A protein surface that mixes charged and oily side chains poses a chemical problem: a binder must displace water from it while compensating the polar groups it covers. Our example is a largely helical site on a bacterial HD/PDEase domain-containing protein, and its partner is a 65-residue minibinder.

Target sequence: MLTDRFENALSLAARLHRTQTRKGSGIPYISHLLAVSALVIEFGGDEDQAIAGLLHDAVEDQGGQDTADMIRATYGARVADIVLACSDSVQQDKEDWQWRKDRYIASLATKGEDALLVTSCDKLHNATAILTDLREHGPGVFDRFTAKRTGTLWYYRQLADRLTEIRPGALSDRLAETVAALEAAA

Starting binder: SKMSAEEREEEIRELMEQLRAFLKLYRRLKKKEGSDDEQTEILMEMVEEQIVETMKKIAALRAQQ

Structure prediction before any mutation:
Amino acid sequence: MLTDRFENALSLAARLHRTQTRKGSGIPYISHLLAVSALVIEFGGDEDQAIAGLLHDAVEDQGGQDTADMIRATYGARVADIVLACSDSVQQDKEDWQWRKDRYIASLATKGEDALLVTSCDKLHNATAILTDLREHGPGVFDRFTAKRTGTLWYYRQLADRLTEIRPGALSDRLAETVAALEAAA
Amino acid sequence: SKMSAEEREEEIRELMEQLRAFLKLYRRLKKKEGSDDEQTEILMEMVEEQIVETMKKIAALRAQQ
Repeated sequence: MLTDRFENALSLAARLHRTQTRKGSGIPYISHLLAVSALVIEFGGDEDQAIAGLLHDAVEDQGGQDTADMIRATYGARVADIVLACSDSVQQDKEDWQWRKDRYIASLATKGEDALLVTSCDKLHNATAILTDLREHGPGVFDRFTAKRTGTLWYYRQLADRLTEIRPGALSDRLAETVAALEAAA
Repeated sequence: SKMSAEEREEEIRELMEQLRAFLKLYRRLKKKEGSDDEQTEILMEMVEEQIVETMKKIAALRAQQ
């Protein structure tokens, strides 16, 4: 059952990301956070994991350590630790795109169960959004990504394959199905 | 329904820890006040709200003693 804690987390996520939009589309960023949290709930996540889904980009995108401290004080250590585990310092490394993605994919095996759940939901929503845009607007939608069509498709295939190995089940199956659809439509 | 005295004291102790964490964060954010960082302003507002709410919860529990 979701409580007042989840209600408060909705407000925090909305306020922290108020002016942020998704790259290339202008869609308010809260749309992504709501979708990830909803997927976490639908795939059996508890309240802490659902809150972490709402806040999973908050430290990386908004306010760093101060935001992490706010999350810890408000929602406890477990929520804060999930959010920090979802914050990808490798992705902020100044190395090239291919190196950063290789390192990120390798890091998935070291993530705890909480972080894998939230990460899997995050990647499922991202893949679903790309598929939707591709079907509506055609392959030009890949132009907004650094690695364009080929690199983007490679990345999502690696994610789907790796998460299936690490955490087999309904969620990884759904991600694999979405990535297959993306490959077919591309 | 009414908590035991022991349960109430434990909850007050937890809320006091939470309050201390918010006050520490508030003091750190206050040193950044006037920066060009919108997130500092948002966090300041929300920490102030949390301090007030936490103090209200503590006061309510103490009134039950």

Every structure and effect described here is computed, and none has been confirmed by experiment.

## Candidate 1: positions 22 and 28

F22N with R28K is predicted to bind far worse than the starting design. On the binder's first helix, Phe22 originally rests against target Ala73 and Thr74, while Arg28 forms salt bridges with target Asp66 and Asp69. The variant cannot be placed reliably on the target, so there are no new contacts to explain the loss.

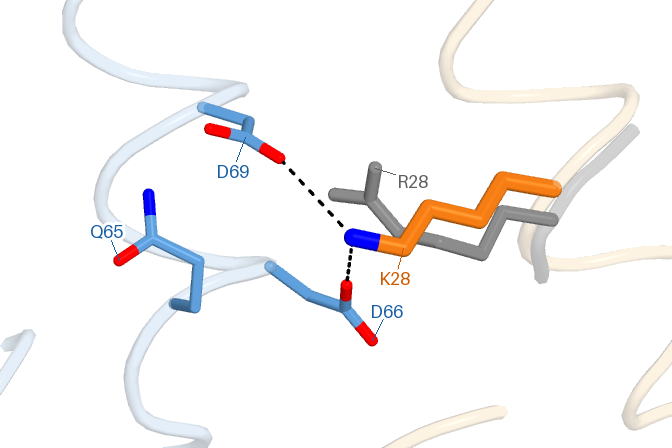
R28K near target Gln65, Asp66 and Asp69, with the old side chain gray, the new one orange and target residues blue. Throughout, dashed lines are the polar contacts of just the one model drawn; the text follows the consensus of the predictions, so the two can differ.

## Candidate 2: positions 22 and 45

Carrying F22N and E45D, the binder is expected to attach far less firmly. Asn22 hardly reaches target Ala73 and Thr74, which the ring covered. On the second helix, Asp45 loses the salt bridge that Glu45 made with target Arg15. Aspartate keeps the charge but is one carbon shorter, so reach may matter at both positions.

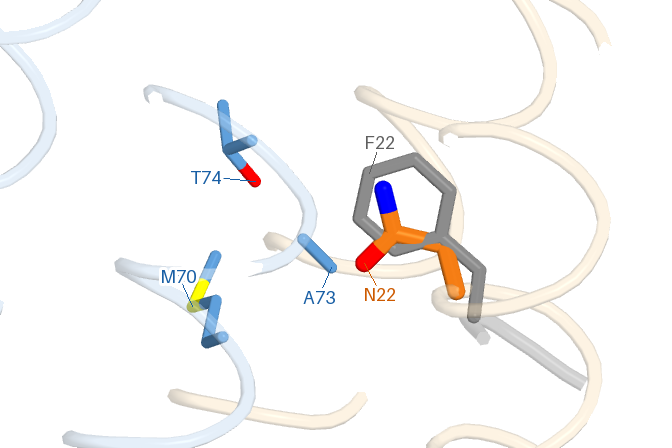
F22N beside target Met70, Ala73 and Thr74.

## Candidate 3: positions 39 and 46

The Q39M, M46Q variant is modelled to bind about as well as the starting design, which stays. Met39 trades hydrogen bonds to target Gln62 and the Leu16 backbone for packing against those residues. Gln46 keeps methionine's contact with target Leu12, adds Met70 and hydrogen-bonds to Arg15, which loses its bridge to binder Glu45. Gains and losses may cancel.

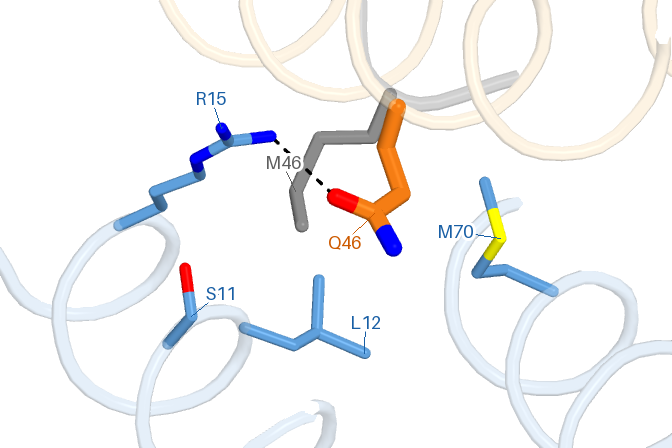
M46Q among target Ser11, Leu12, Arg15 and Met70.

## Candidate 4: positions 46 and 50

Modelling M46F with Q50M suggests better binding. Where Met46 lay against target Leu12 and Arg15, Phe46 spans Asn8, Leu12, Met70 and Thr74. A helical turn along, Met50 settles against target Thr74, which Gln50 only grazed. Broader nonpolar coverage plausibly helps, although the credit cannot be divided. Both substitutions enter the best design so far.

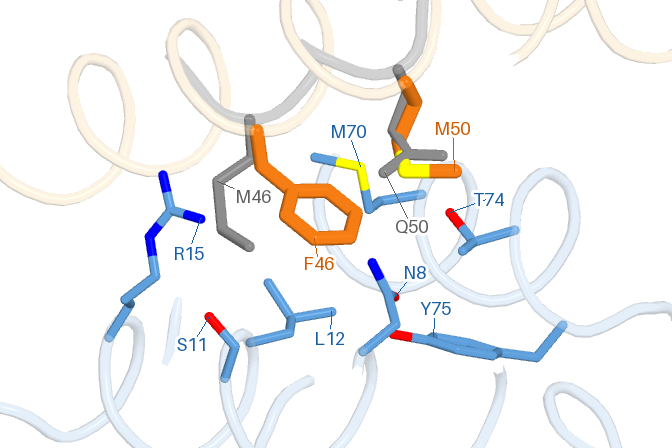
M46F and Q50M with target Asn8, Leu12, Arg15, Met70 and Thr74.

## Candidate 5: positions 25 and 39

Should the binder carry L25E and Q39S, its predicted affinity falls. Leu25, on the first helix, lies across target Asp66, Asp69 and Met70. Glu25 still touches the latter two but brings a negative charge close to Asp69, probably causing repulsion. The short Ser39 also gives up the hydrogen bonds of Gln39.

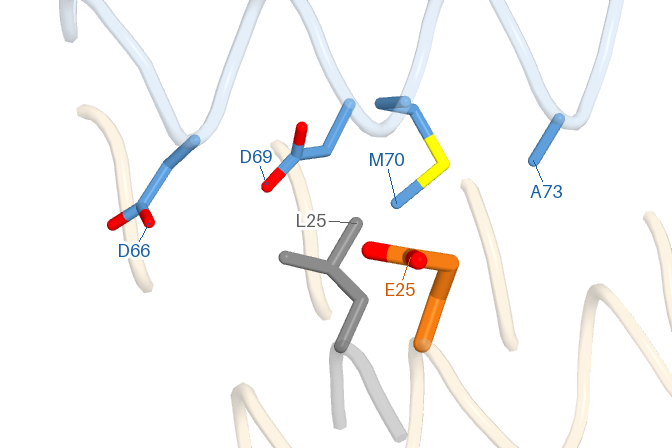
L25E beside target Asp66, Asp69, Met70 and Ala73.

## Candidate 6: positions 2 and 25

After K2N and L25E, the binder is expected to bind more loosely. Binder position 2 sits in a loop and makes no lasting target contact as either residue. That points to Glu25, whose carboxylate again replaces a neutral side chain next to target Asp69, as the likelier cause.

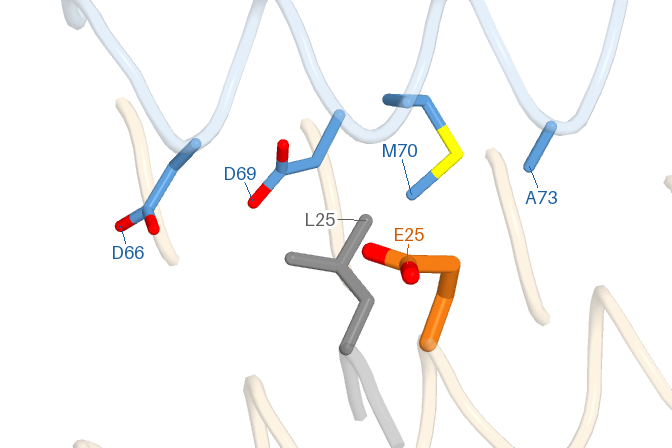
L25E facing target Asp66, Asp69, Met70 and Ala73.

## Candidate 7: positions 22 and 26

For F22N with Y26Q, the prediction is worse binding. Neither tyrosine nor glutamine at binder position 26 engages the target steadily, whereas Asn22 again surrenders most of the packing against target Ala73 and Thr74. Losing that ring is the simplest explanation, though Tyr26 could matter within the binder itself.

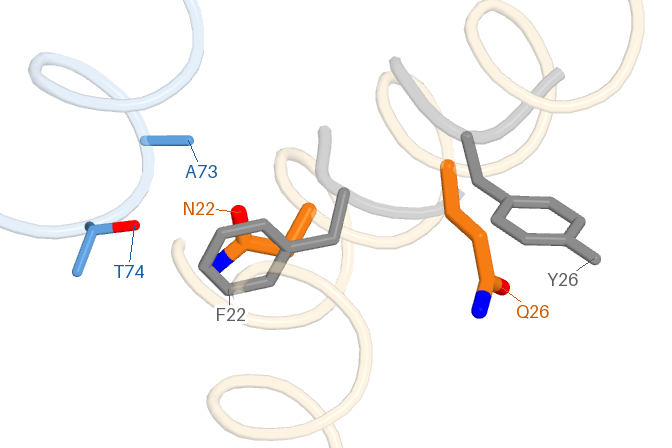
F22N and Y26Q with target Ala73 and Thr74.

## Candidate 8: positions 25 and 28

Carrying L25E and R28K, the binder is predicted to attach less firmly. Glu25 once more approaches the like charge of target Asp69. Lys28 pairs only with that aspartate, whereas the broad, forked head of Arg28 also engaged target Asp66. Both substitutions plausibly weaken the match to this acidic patch.

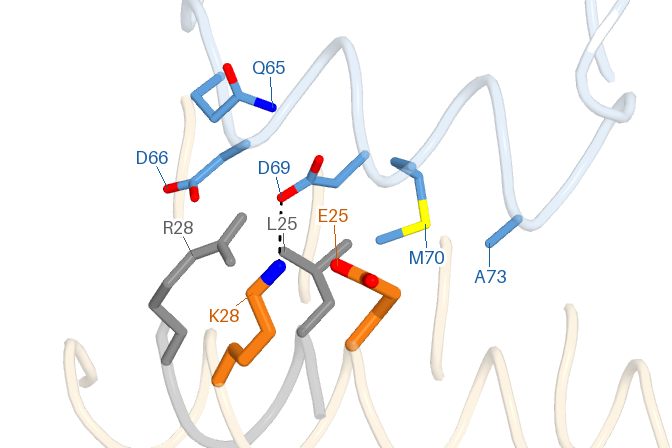
L25E and R28K near target Asp66, Asp69 and Met70.

## Candidate 9: positions 32 and 42

The K32W, I42F variant is computed to bind far worse. Trp32 abandons the salt bridge from Lys32 to target Asp66 and finds no stable partner. Phe42 extends beyond isoleucine's contact with target Arg15 to Leu12 and Leu16, but binder Glu45 loses its bridge to that arginine. Extra packing apparently cannot repay the lost charge pairs.

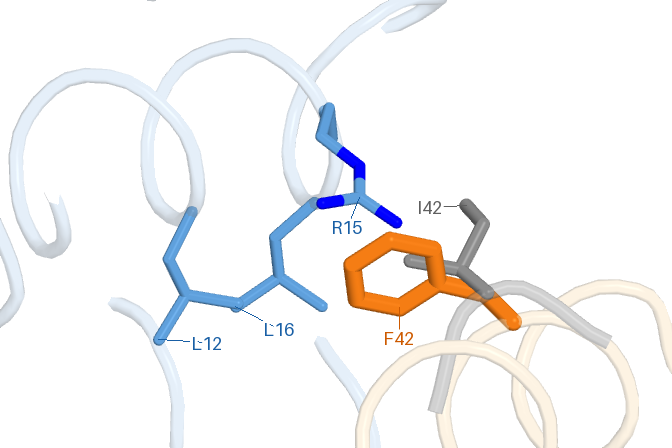
I42F against target Leu12, Arg15 and Leu16.

## Candidate 10: positions 42 and 47

Modelling I42T with V47A suggests better binding. Both shrink side chains on the second helix. Thr42 retains isoleucine's contact with target Arg15, and its hydroxyl may suit that polar neighbor. Ala47 largely withdraws from target Met70, where valine packed, while binder Phe22 now reaches that methionine, perhaps because the helices settle differently. Both substitutions are carried forward.

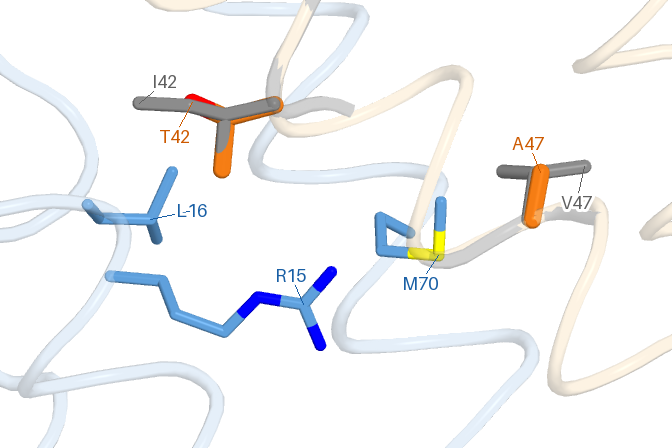
I42T and V47A with target Arg15, Leu16 and Met70.

## Candidate 11: positions 22 and 46

Should the binder carry F22Y and F46Q, its predicted affinity falls sharply. Tyr22 preserves the ring's contacts and adds a hydrogen bond to target Thr74. Gln46 hydrogen-bonds to target Arg15 but loses Asn8 and Thr74, and the binder's Glu45 bridge disappears. Glutamine seemed tolerable in place of methionine in candidate 3; replacing the broader phenylalanine may cost more, though Tyr22 could share the blame.

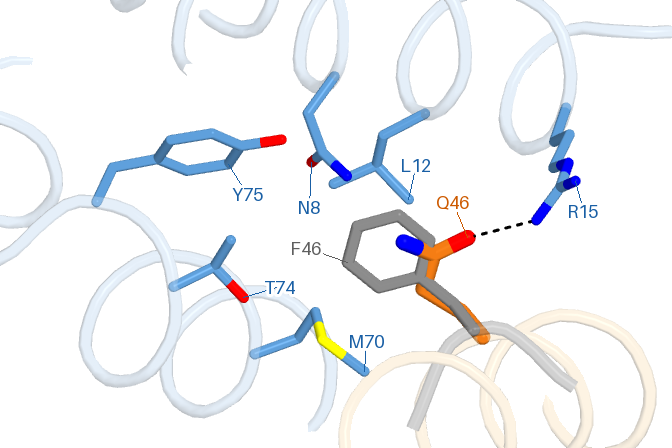
F46Q among target Asn8, Leu12, Arg15, Met70 and Thr74.

## Candidate 12: positions 22 and 43

After F22L and L43Q, the binder is expected to bind much more loosely. Leu22 keeps only target Ala73, losing Met70 and Thr74. Leu43 lay against target Asp66, Thr67 and Met70; Gln43 keeps the methionine contact and hydrogen-bonds to the threonine. One polar bond seems poor compensation for thinner hydrophobic cover.

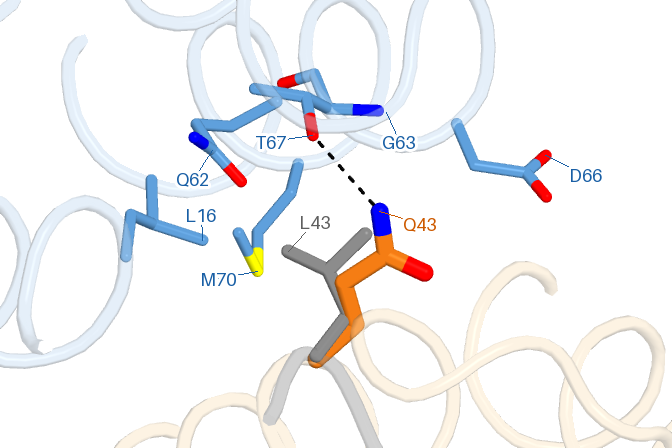
L43Q near target Leu16, Asp66, Thr67 and Met70.

## Candidate 13: positions 32 and 49

For K32I with E49R, the prediction is far worse binding. The pair removes the side chains that bridge to target Asp66 and Arg15, respectively, and Arg49 could repel the arginine that Glu49 attracted. This remains an inference from the old contacts, since the variant has no dependable bound arrangement.

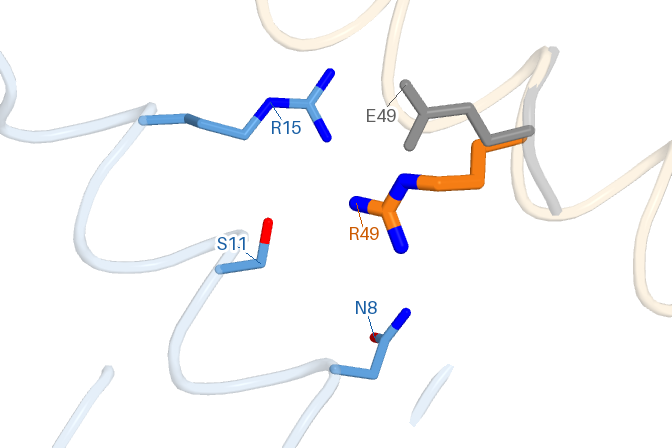
E49R, overlaid on the earlier design's pose, near target Asn8, Ser11 and Arg15.

## Candidate 14: positions 25 and 39

Carrying L25I and Q39S, the binder is predicted to attach more firmly. Ile25 stays nonpolar and keeps leucine's contacts with target Asp69 and Met70. Gln39 has no steady partner in the best design so far, whereas Ser39 meets target Gln62, and neighboring binder Glu38 gains a hydrogen bond to target Thr19. Both substitutions are kept. Ser39 also appeared in candidate 5, which strengthens the suspicion against Glu25 there.

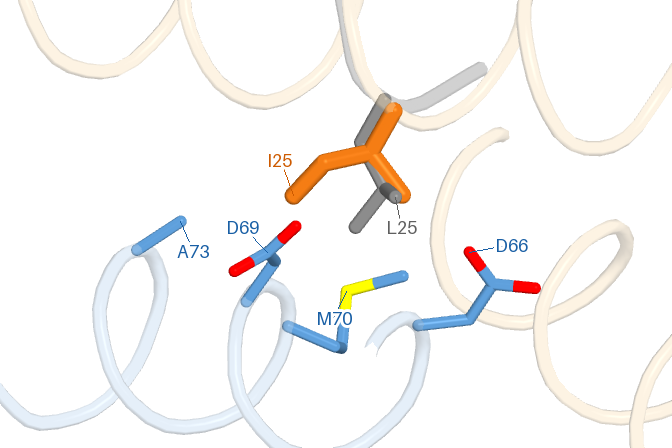
L25I beside target Asp66, Asp69, Met70 and Ala73.

## Candidate 15: positions 16 and 25

The M16E, I25E variant is modelled to bind far worse. Binder position 16 has no regular target contact before or after. Glu25 packs where isoleucine did but probably repels target Asp69. The target contacts of binder Glu38 and Ser39 also vanish, as does that between binder Phe22 and target Met70.

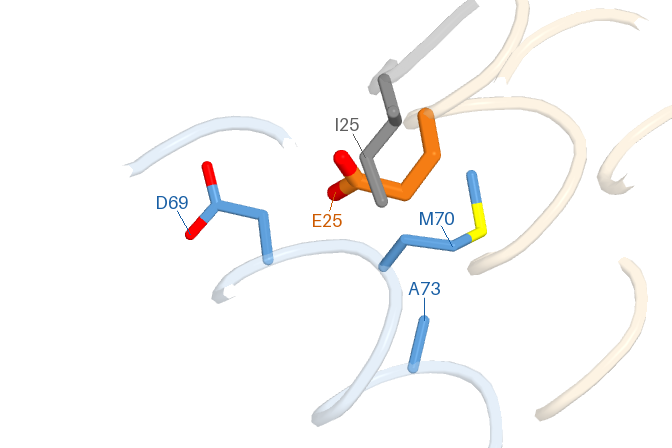
I25E beside target Asp69, Met70 and Ala73.

## Candidate 16: positions 43 and 45

Modelling L43Q with E45Q suggests much poorer binding. Gln43 hydrogen-bonds to target Thr67 and still meets Met70, but loses leucine's packing with Leu16 and Asp66. Neutral Gln45 only brushes target Arg15, where glutamate formed a salt bridge. Hydrophobic contact and charge pairing probably suffer together.

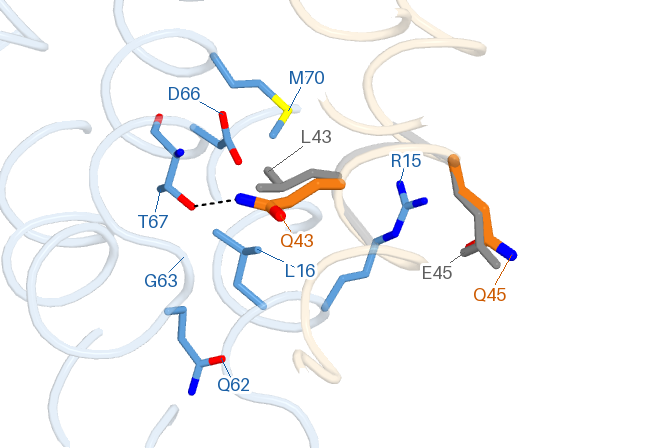
L43Q and E45Q with target Arg15, Leu16, Asp66, Thr67 and Met70.

## What the target wants

The best design overall is candidate 14, which combines L25I, Q39S, I42T, M46F, V47A and Q50M and is predicted to bind far better than the starting design.

Final binder: SKMSAEEREEEIRELMEQLRAFLKIYRRLKKKEGSDDESTETLMEFAEEMIVETMKKIAALRAQQ

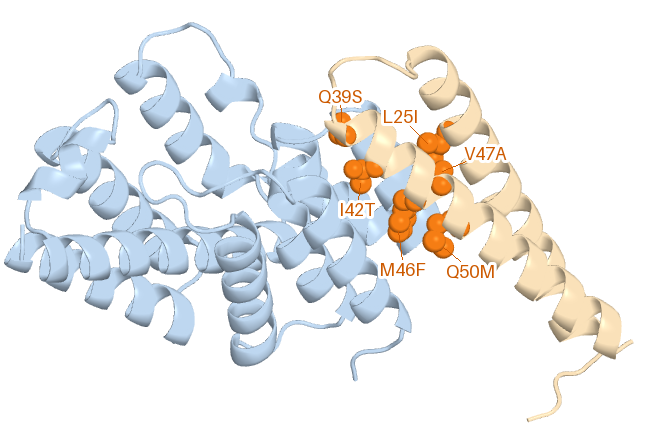
The final complex, with the target pale blue, the binder pale orange and substituted side chains as orange spheres.

The predictions favor a hydrophobic center around target Met70, supplied by binder Phe22, Ile25, Leu43 and Phe46. They also favor complementary charges on either side: binder Arg28 and Lys32 at the target's Asp66 and Asp69 patch, and binder Glu45 and Glu49 at target Arg15. Small side chains do well at binder positions 39, 42 and 47, as does methionine at 50, although each arrived with a second substitution and its own contribution is uncertain.

The predictions disfavor an acid at binder position 25, giving up the rings at 22 or 46, and a polar residue at 43, even one that gains a hydrogen bond. They likewise argue against shortening, neutralizing or reversing the charged side chains that flank the center.